Designing a nanobody against nodulation protein F

The target is nodulation protein F from Mesorhizobium, a small protein rich in acidic residues. The binding site lies near its N-terminus and takes in a helix and the loops on either side.

Target sequence: MTDQLPTEILAEICKHAEPDANPITLEAKLTDLGIHSLAMADILFDLETKYGIEIETDTADTWSNLQNVGSVVEAVRALNEQ

Starting nanobody (VHH) sequence: QLQLVESGGGLVQAGGSLRLSCTASGFALFEGWFRQGPGKEREFVASIDLVGGGTYYADSVKGRFTISRDNAKNTLYLQMNSLKSEDTAVYYCAASAEYYRGGAPTPEQYDYWGKGTRVTVSS

A model of the two together, with the target as the first chain:
Amino acid sequence: MTDQLPTEILAEICKHAEPDANPITLEAKLTDLGIHSLAMADILFDLETKYGIEIETDTADTWSNLQNVGSVVEAVRALNEQ
Amino acid sequence: QLQLVESGGGLVQAGGSLRLSCTASGFALFEGWFRQGPGKEREFVASIDLVGGGTYYADSVKGRFTISRDNAKNTLYLQMNSLKSEDTAVYYCAASAEYYRGGAPTPEQYDYWGKGTRVTVSS
């Protein structure tokens, strides 16, 4: 079975990334894509709805751990495994 | 490291059909098919955007070829119908782990390539 989580999350992130942010990889920093705290909150809300998970957004650790596209993927993966 | 393995090539009569397969062993954001005929440069055939879901075709194959993907098997397909002698080529599967918004990737943007599978269309 193939892991489709990275492409699905990237699709959601792309809705909020700046138009000129190319190329986009798993290593891309969210701030380099123009995604800051308000846009990130929107992205996390959309991901909660899509996957039926609850992402704690009130902690500094949540924001400090979500620096690039790949870290968002792993955060969602960890919550899906609960 | 992404590996791509093509299969399904062979000899087929003009007007016939053939389905190519490409099994990928890793993560990609674009997948596509290219071909190189005798004495010609490698040319684009078809691609699929795995993030946005769009498909793209060279004009020479539109209406005859269909690209599709089975995500459960991580396998890319190229259904080739109404084959012509001009379709004779080595067909390559290609993939990119970089995502470019605003257009289909150029051949230079594909990082991973299969070894190719030969298709010969006889008259």
């Amino acid at each position: 079975m193939t892991d489709q989580l990275p492409t699905e999350i990237l699709a959601e992130i792309c809705k909020h990334a700046e138009p000129d942010a190319n190329p986009i990889t798993l290593e891309a920093k969210l701030t380099d894509l123009g995604i800051h705290s308000l846009a990130m909150a929107d992205i996390l809300f959309d991901l909660e709805t899509k996957y039926g998970i609850e992402i704690e957004t009130d902690t500094a650790d949540t924001w400090s751990n979500l620096q690039n596209v790949g870290s968002v993927v792993e955060a969602v993966r960890a919550l899906n495994e609960q | 490291q992404l590996q791509l393995v093509e299969s399904g090539g062979g000899l087929v009569q003009a007007g016939g059909s053939l389905r190519l397969s490409c099994t990928a062993s890793g993560f990609a954001l674009f997948e596509g098919w290219f071909r190189q005929g005798p004495g010609k440069e490698r040319e684009f055939v078809a691609s699929i955007d795995l993030v946005g879901g769009g498909t793209y075709y060279a004009d020479s194959v539109k209406g005859r070829f269909t690209i599709s993907r089975d995500n459960a098997k991580n396998t890319l397909y190229l259904q080739m119908n109404s084959l012509k002698s001009e379709d004779t080529a080595v067909y390559y599967c290609a993939a990119s782990a970089e995502y470019y918004r605003g257009g289909a990737p150029t051949p230079e943007q594909y990082d991973y390539w299969g070894k190719g599978t030969r298709v010969t269309v006889s008259s």

All structures and binding effects described here are computed, and none is measured. Residues are numbered sequentially along each chain, without an antibody numbering scheme. Each round edits the nanobody that is best so far, called the template, and is compared with it.

1. What does Arg101Tyr do, given that the binder's arginine hydrogen-bonds to the target backbone at Cys14, Ala17, Glu18 and Ala21, lies against Cys14, Pro19 and Ile24, and bonds to Asn22 through its own backbone? Predicted affinity falls, and the template stays. The variant cannot be placed reliably on the target, so its contacts are unknown. A broad, rigid ring may fit poorly in a loop that accommodates the slender arginine.

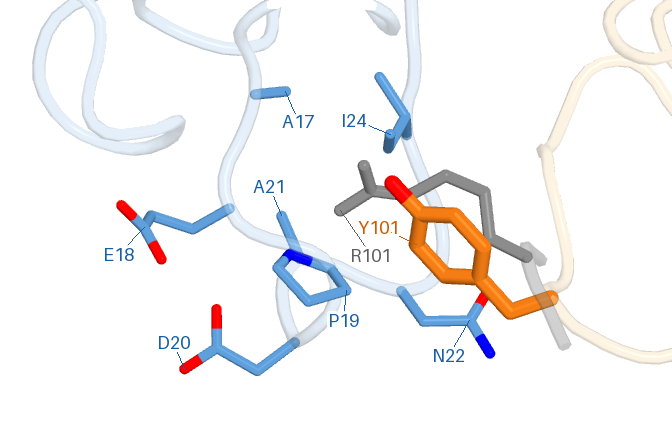
Arg101Tyr beside target residues Ala17 to Asn22 and Ile24, with the old side chain in gray, the new one in orange and the target's residues in blue. Here and below, any dashes link polar atoms that lie close in one sampled model; the text goes by what most predictions agree on, which may be fewer bonds.

2. The binder's Tyr100 rests against target Asn22 and Pro23, so how does Tyr100Asn fare? It is predicted to bind worse and is dropped. No dependable binding geometry emerges. Aromatic rings stack well on proline, and a short, polar asparagine probably cannot cover Pro23 in the same way.

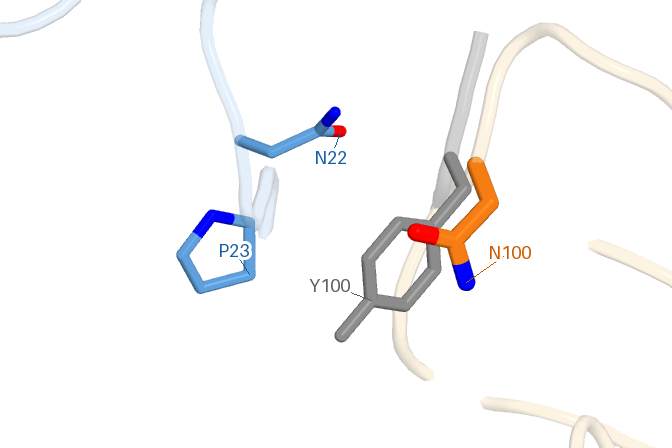
Tyr100Asn with target Asn22 and Pro23.

3. What follows from Tyr99Leu, where the tyrosine contacts target Cys14 and Ile24 and shares a backbone-to-backbone hydrogen bond with Ile24? The edit is predicted to impair binding, so Tyr99 remains. The variant's placement is uncertain. Leucine is hydrophobic and has the same backbone groups, which suggests that the size or flat shape of the ring matters here.

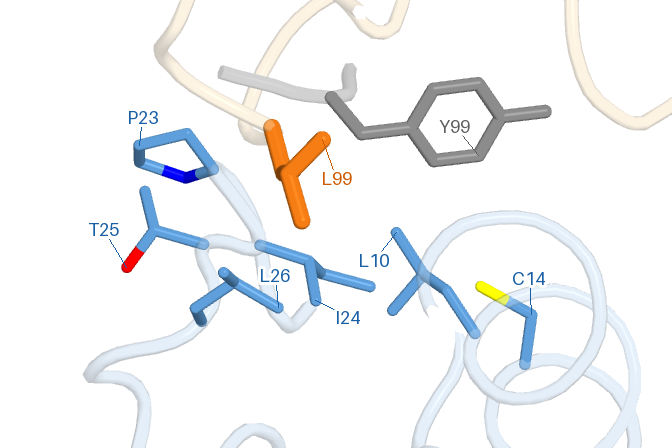
Tyr99Leu laid onto the template's pose, among target Leu10, Cys14 and Pro23 to Leu26.

4. The binder's Val51 meets Leu10 and Ala11 on the target helix, so what comes of Val51Pro? Predicted affinity is about the same, and the template is kept. Pro51 lies against target Thr7, while binder Leu50 gains contact with Thr7 and Leu10, and binder Leu29 with target Leu26. Meanwhile, binder Tyr100 leaves target Asn22, and binder Arg101 loses its Cys14 contact and its bond to Ala21. These gains and losses may roughly cancel.

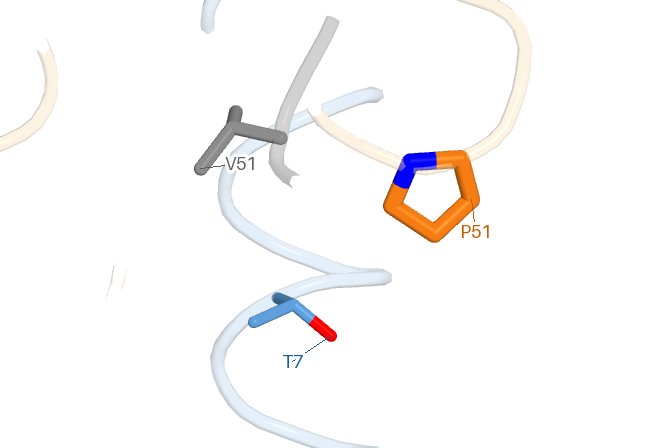
Val51Pro near target Thr7, with the old binder laid onto the new pose.

5. How does Tyr99Asn affect the binder, whose tyrosine lies against target Cys14 and Ile24? The result is a predicted loss, and the edit is set aside. The modelled complex is too uncertain to show new contacts. As with leucine, the likely cost is the missing ring, and an amide is also a poor partner for these nonpolar side chains.

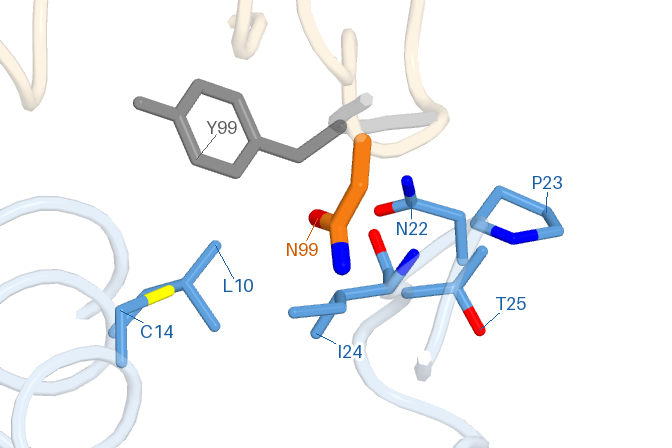
Tyr99Asn laid onto the template's pose, with target Leu10, Cys14 and Asn22 to Thr25.

6. What happens with Val51Leu, which lengthens the side chain facing target Leu10 and Ala11? Predicted affinity falls, so valine stays. No trustworthy arrangement of the complex is found. Since the compact proline is tolerated, the space against the helix may be too shallow for leucine.

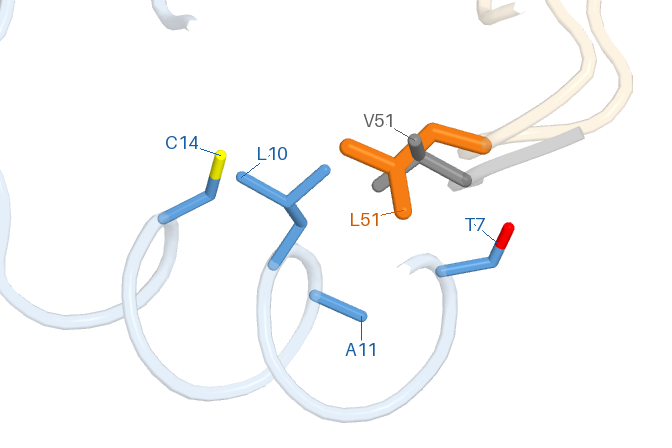
Val51Leu with target Thr7, Leu10, Ala11 and Cys14.

7. The binder's Leu29 contacts target Leu10, so what does Leu29Phe bring? Predicted affinity rises sharply, and this variant becomes the template. Phe29 spans target Pro6, Thr7 and Leu10. New hydrogen bonds join the backbone of binder Ala28 to target Thr7, and binder Asn74 to target Gln4. The binder's Asn71 gives up its bond to Thr2, its Glu98 leaves Pro23, and its Tyr100 leaves Asn22. The gain probably comes from the wider ring covering more of the helix's nonpolar face.

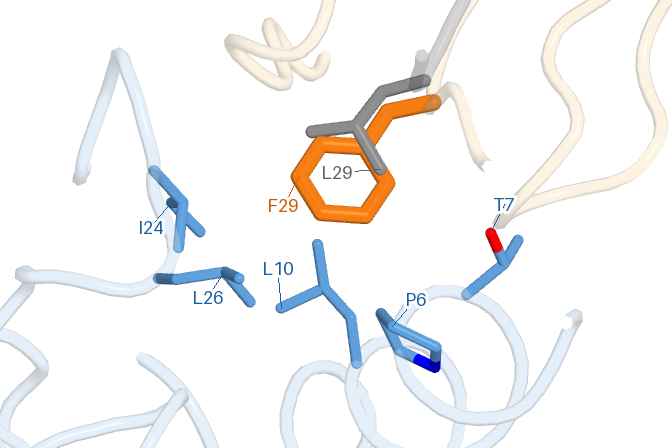
Leu29Phe with target Pro6, Thr7, Leu10, Ile24 and Leu26.

8. What is the effect of Tyr100Pro + Arg101Lys, when the template's tyrosine touches target Pro23 and its arginine touches Pro19 and hydrogen-bonds with Glu18 and Asn22? The pair is predicted to bind far worse and is discarded. Its position on the target is unresolved. Proline removes the aromatic ring and constrains the backbone, while lysine offers fewer ways to hydrogen-bond than arginine, but the loss cannot be assigned to either edit alone.

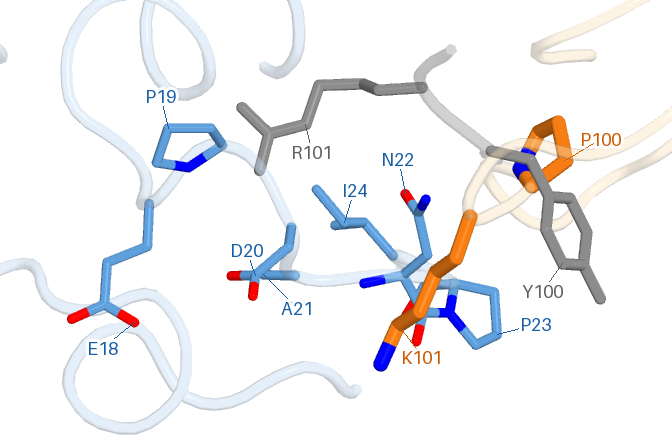
Tyr100Pro + Arg101Lys laid onto the template's pose, beside target Glu18 to Ile24.

9. The backbone of binder Ala28 hydrogen-bonds to target Thr7, so how does Ala28Leu turn out? It is predicted to impair binding, and alanine is retained. Leu28 only grazes Thr7. Hydrogen bonds from binder Asn74 to target Gln4 and from binder Arg101 to target Asn22 disappear, although binder Val51 now reaches Thr7, and binder Asn71 bonds to Thr2 and contacts Gln4. The added bulk seems to shift the binder without finding a surface of its own.

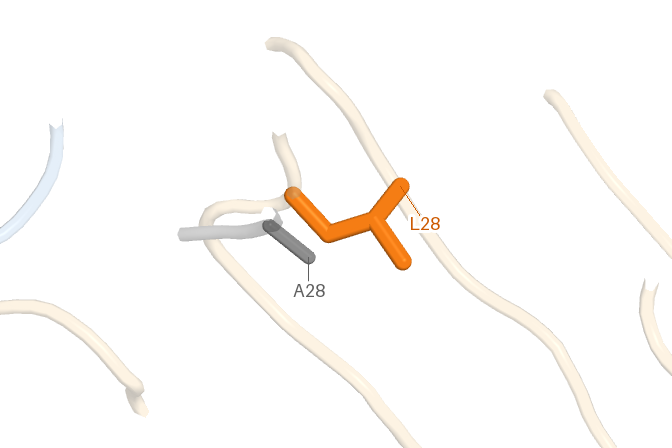
Ala28Leu, with no target residue close enough to be drawn.

10. What results from Val51Lys + Tyr99Thr, where the valine meets target Leu10 and Ala11, and the tyrosine now meets Leu10, Cys14 and Ile24? There is a large predicted loss, and the template stands. The variant has no reliable docked structure. A long, charged side chain against the helix and the removal of the ring could both contribute, in line with earlier rounds, but their shares are unknown.

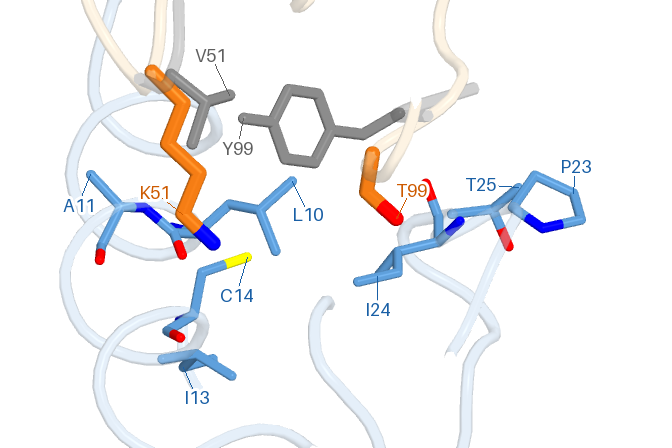
Val51Lys + Tyr99Thr laid onto the template's pose, with target Leu10, Ala11, Ile13, Cys14 and Pro23 to Thr25.

11. The binder's Phe29 lies across target Pro6, Thr7 and Leu10, so what does Phe29Asn do? Predicted affinity falls steeply, and phenylalanine stays. The new contacts cannot be established. Both leucine and asparagine trail phenylalanine here, which suggests that this patch rewards a large hydrophobic surface.

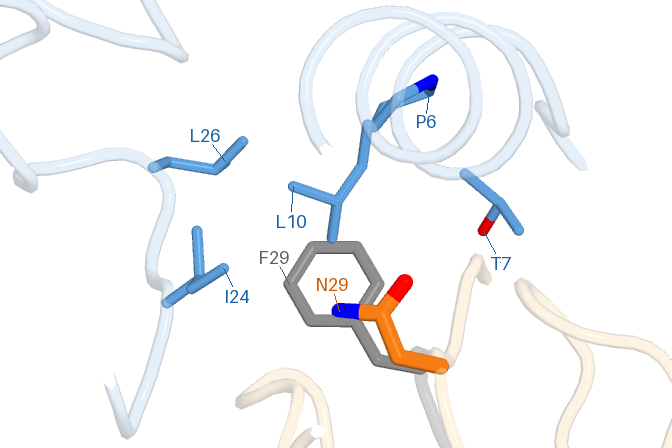
Phe29Asn with target Pro6, Thr7, Leu10, Ile24 and Leu26.

12. What comes of Ala97Leu, at a binder position that only brushes target Ile24 and Thr25? The variant is predicted to bind better and becomes the template. Leu97 makes the same faint contact with those residues, so the contacts do not explain the gain. An effect on the shape of the binder's own loop is one possibility.

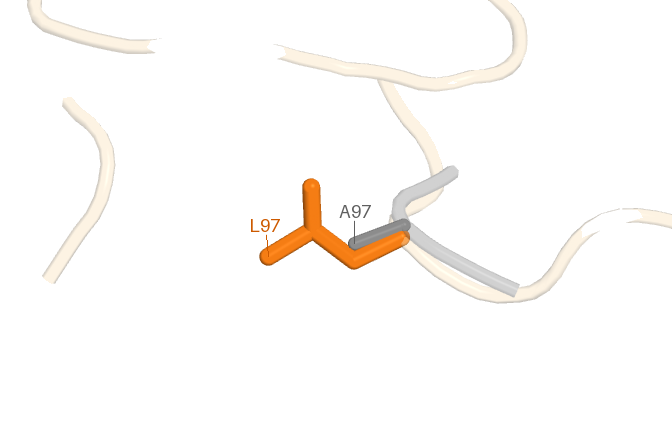
Ala97Leu, with no target residue near enough to appear.

13. How does Arg101Pro fare, when the arginine in this template contacts target Cys14 and Pro19, bonds to the backbone of Glu18, Pro19 and Ala21, and bonds to Asn22 through its own backbone? Predicted affinity is essentially unchanged, and the template keeps arginine. Pro101 has only a glancing contact with target Asp20, so the arginine's hydrogen bonds appear dispensable here. Proline may compensate by stiffening the binder's loop, and the earlier loss with tyrosine may owe more to bulk than to missing bonds.

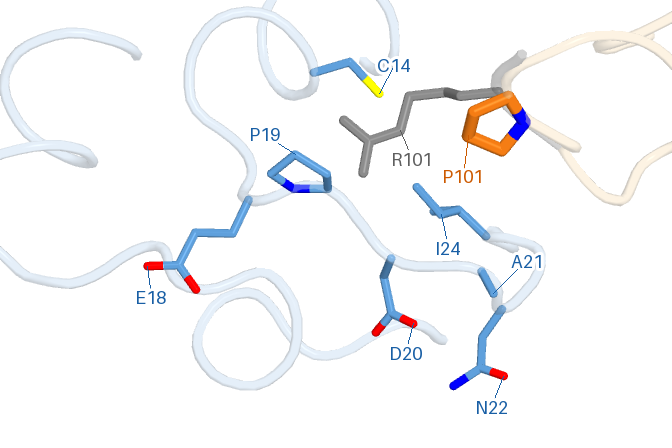
Arg101Pro with target Cys14, Glu18 to Asn22 and Ile24.

14. What does Ala28Ser change, given the hydrogen bond between the alanine's backbone and target Thr7? Predicted binding holds about level, and the edit is not carried forward. Ser28 makes the same backbone bond. Serine is close to alanine in size and probably fits the same space, with no evident benefit from its hydroxyl.

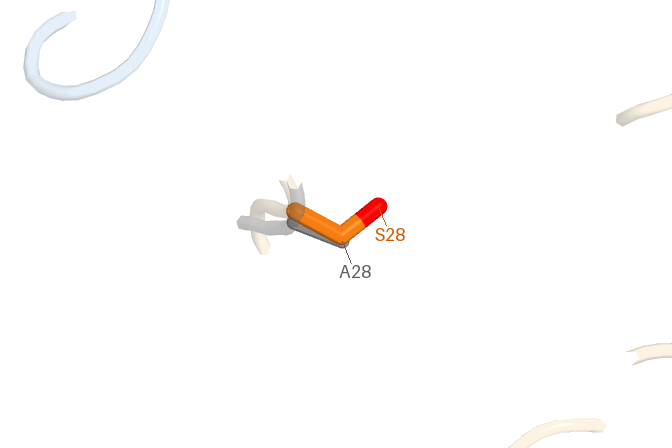
Ala28Ser, with no target residue within drawing range.

15. What follows from Leu50Thr + Pro105Thr, where the leucine just skims target Thr7 and the proline has no lasting contact with the target? The pair is predicted to improve binding, and both edits enter the template. Thr50 still only skims Thr7, Thr105 finds no consistent partner, and binder Ala28 loses its backbone bond to Thr7. These contacts do not account for the gain, and neither edit can be credited separately.

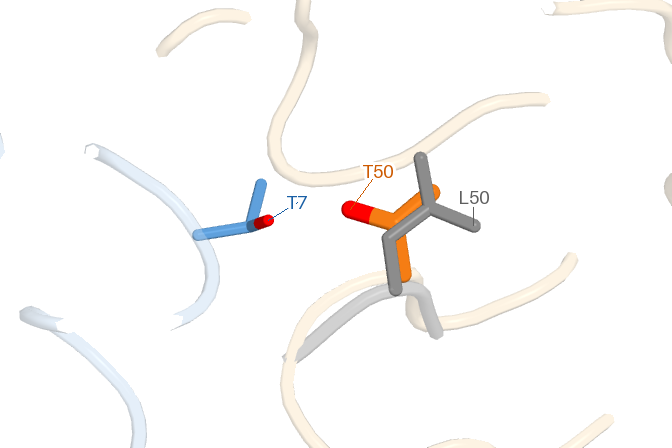
Leu50Thr beside target Thr7.

16. With binder Ala28 now in only light contact with target Thr7, what is the effect of Ala28Glu? The variant is predicted to bind far worse, so the template is unchanged. No clear binding mode is obtained. Like leucine, glutamate is larger than the alanine and serine that suit this position, and its negative charge may also be repelled by the acidic target.

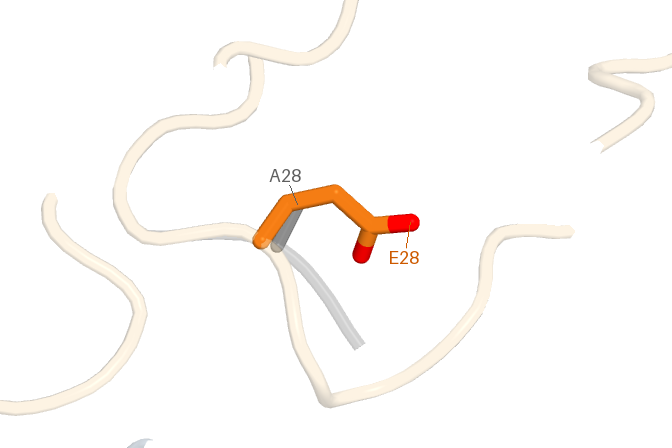
Ala28Glu laid onto the template's pose, with no target residue close enough to be drawn.

The best design of the series is the template from round 15, which carries Leu29Phe + Leu50Thr + Ala97Leu + Pro105Thr. It is predicted to bind far better than the starting nanobody, and its interface is modelled with moderate confidence.

Its sequence: QLQLVESGGGLVQAGGSLRLSCTASGFAFFEGWFRQGPGKEREFVASIDTVGGGTYYADSVKGRFTISRDNAKNTLYLQMNSLKSEDTAVYYCAASLEYYRGGATTPEQYDYWGKGTRVTVSS

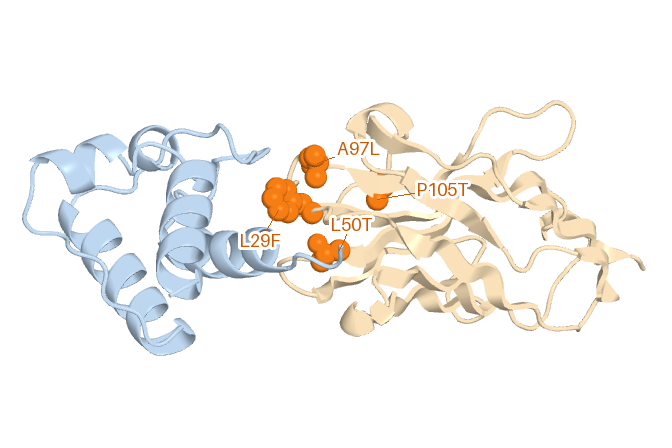
The whole final complex, with the target in pale blue, the binder in pale orange and the side chains that differ from the start as orange spheres.

Against this target, the predictions favor aromatic rings at three binder positions. Phe29 covers target Pro6, Thr7, Leu10 and Leu26. Tyr99 lies against target Leu10, Cys14 and Ile24 and pairs with the backbone of Ile24, while Tyr100 rests on target Pro23. Around them, binder Phe27 contacts Pro6 and Leu26, binder Glu98 contacts Pro23 and Thr25, and binder Asn74 contacts Thr2, though no edit tests their importance.

The predictions also favor a compact residue at binder position 51, valine or proline, and a small one at 28, alanine or serine. At 101, arginine hydrogen-bonds to the target loop, yet proline does about as well. Leu97 and the pair Thr50 and Thr105 bring predicted gains with little direct contact. The changes to avoid, on the same computed evidence, are nonaromatic replacements at 29, 99 or 100, longer side chains at 51, tyrosine at 101, and bulky or acidic residues at 28.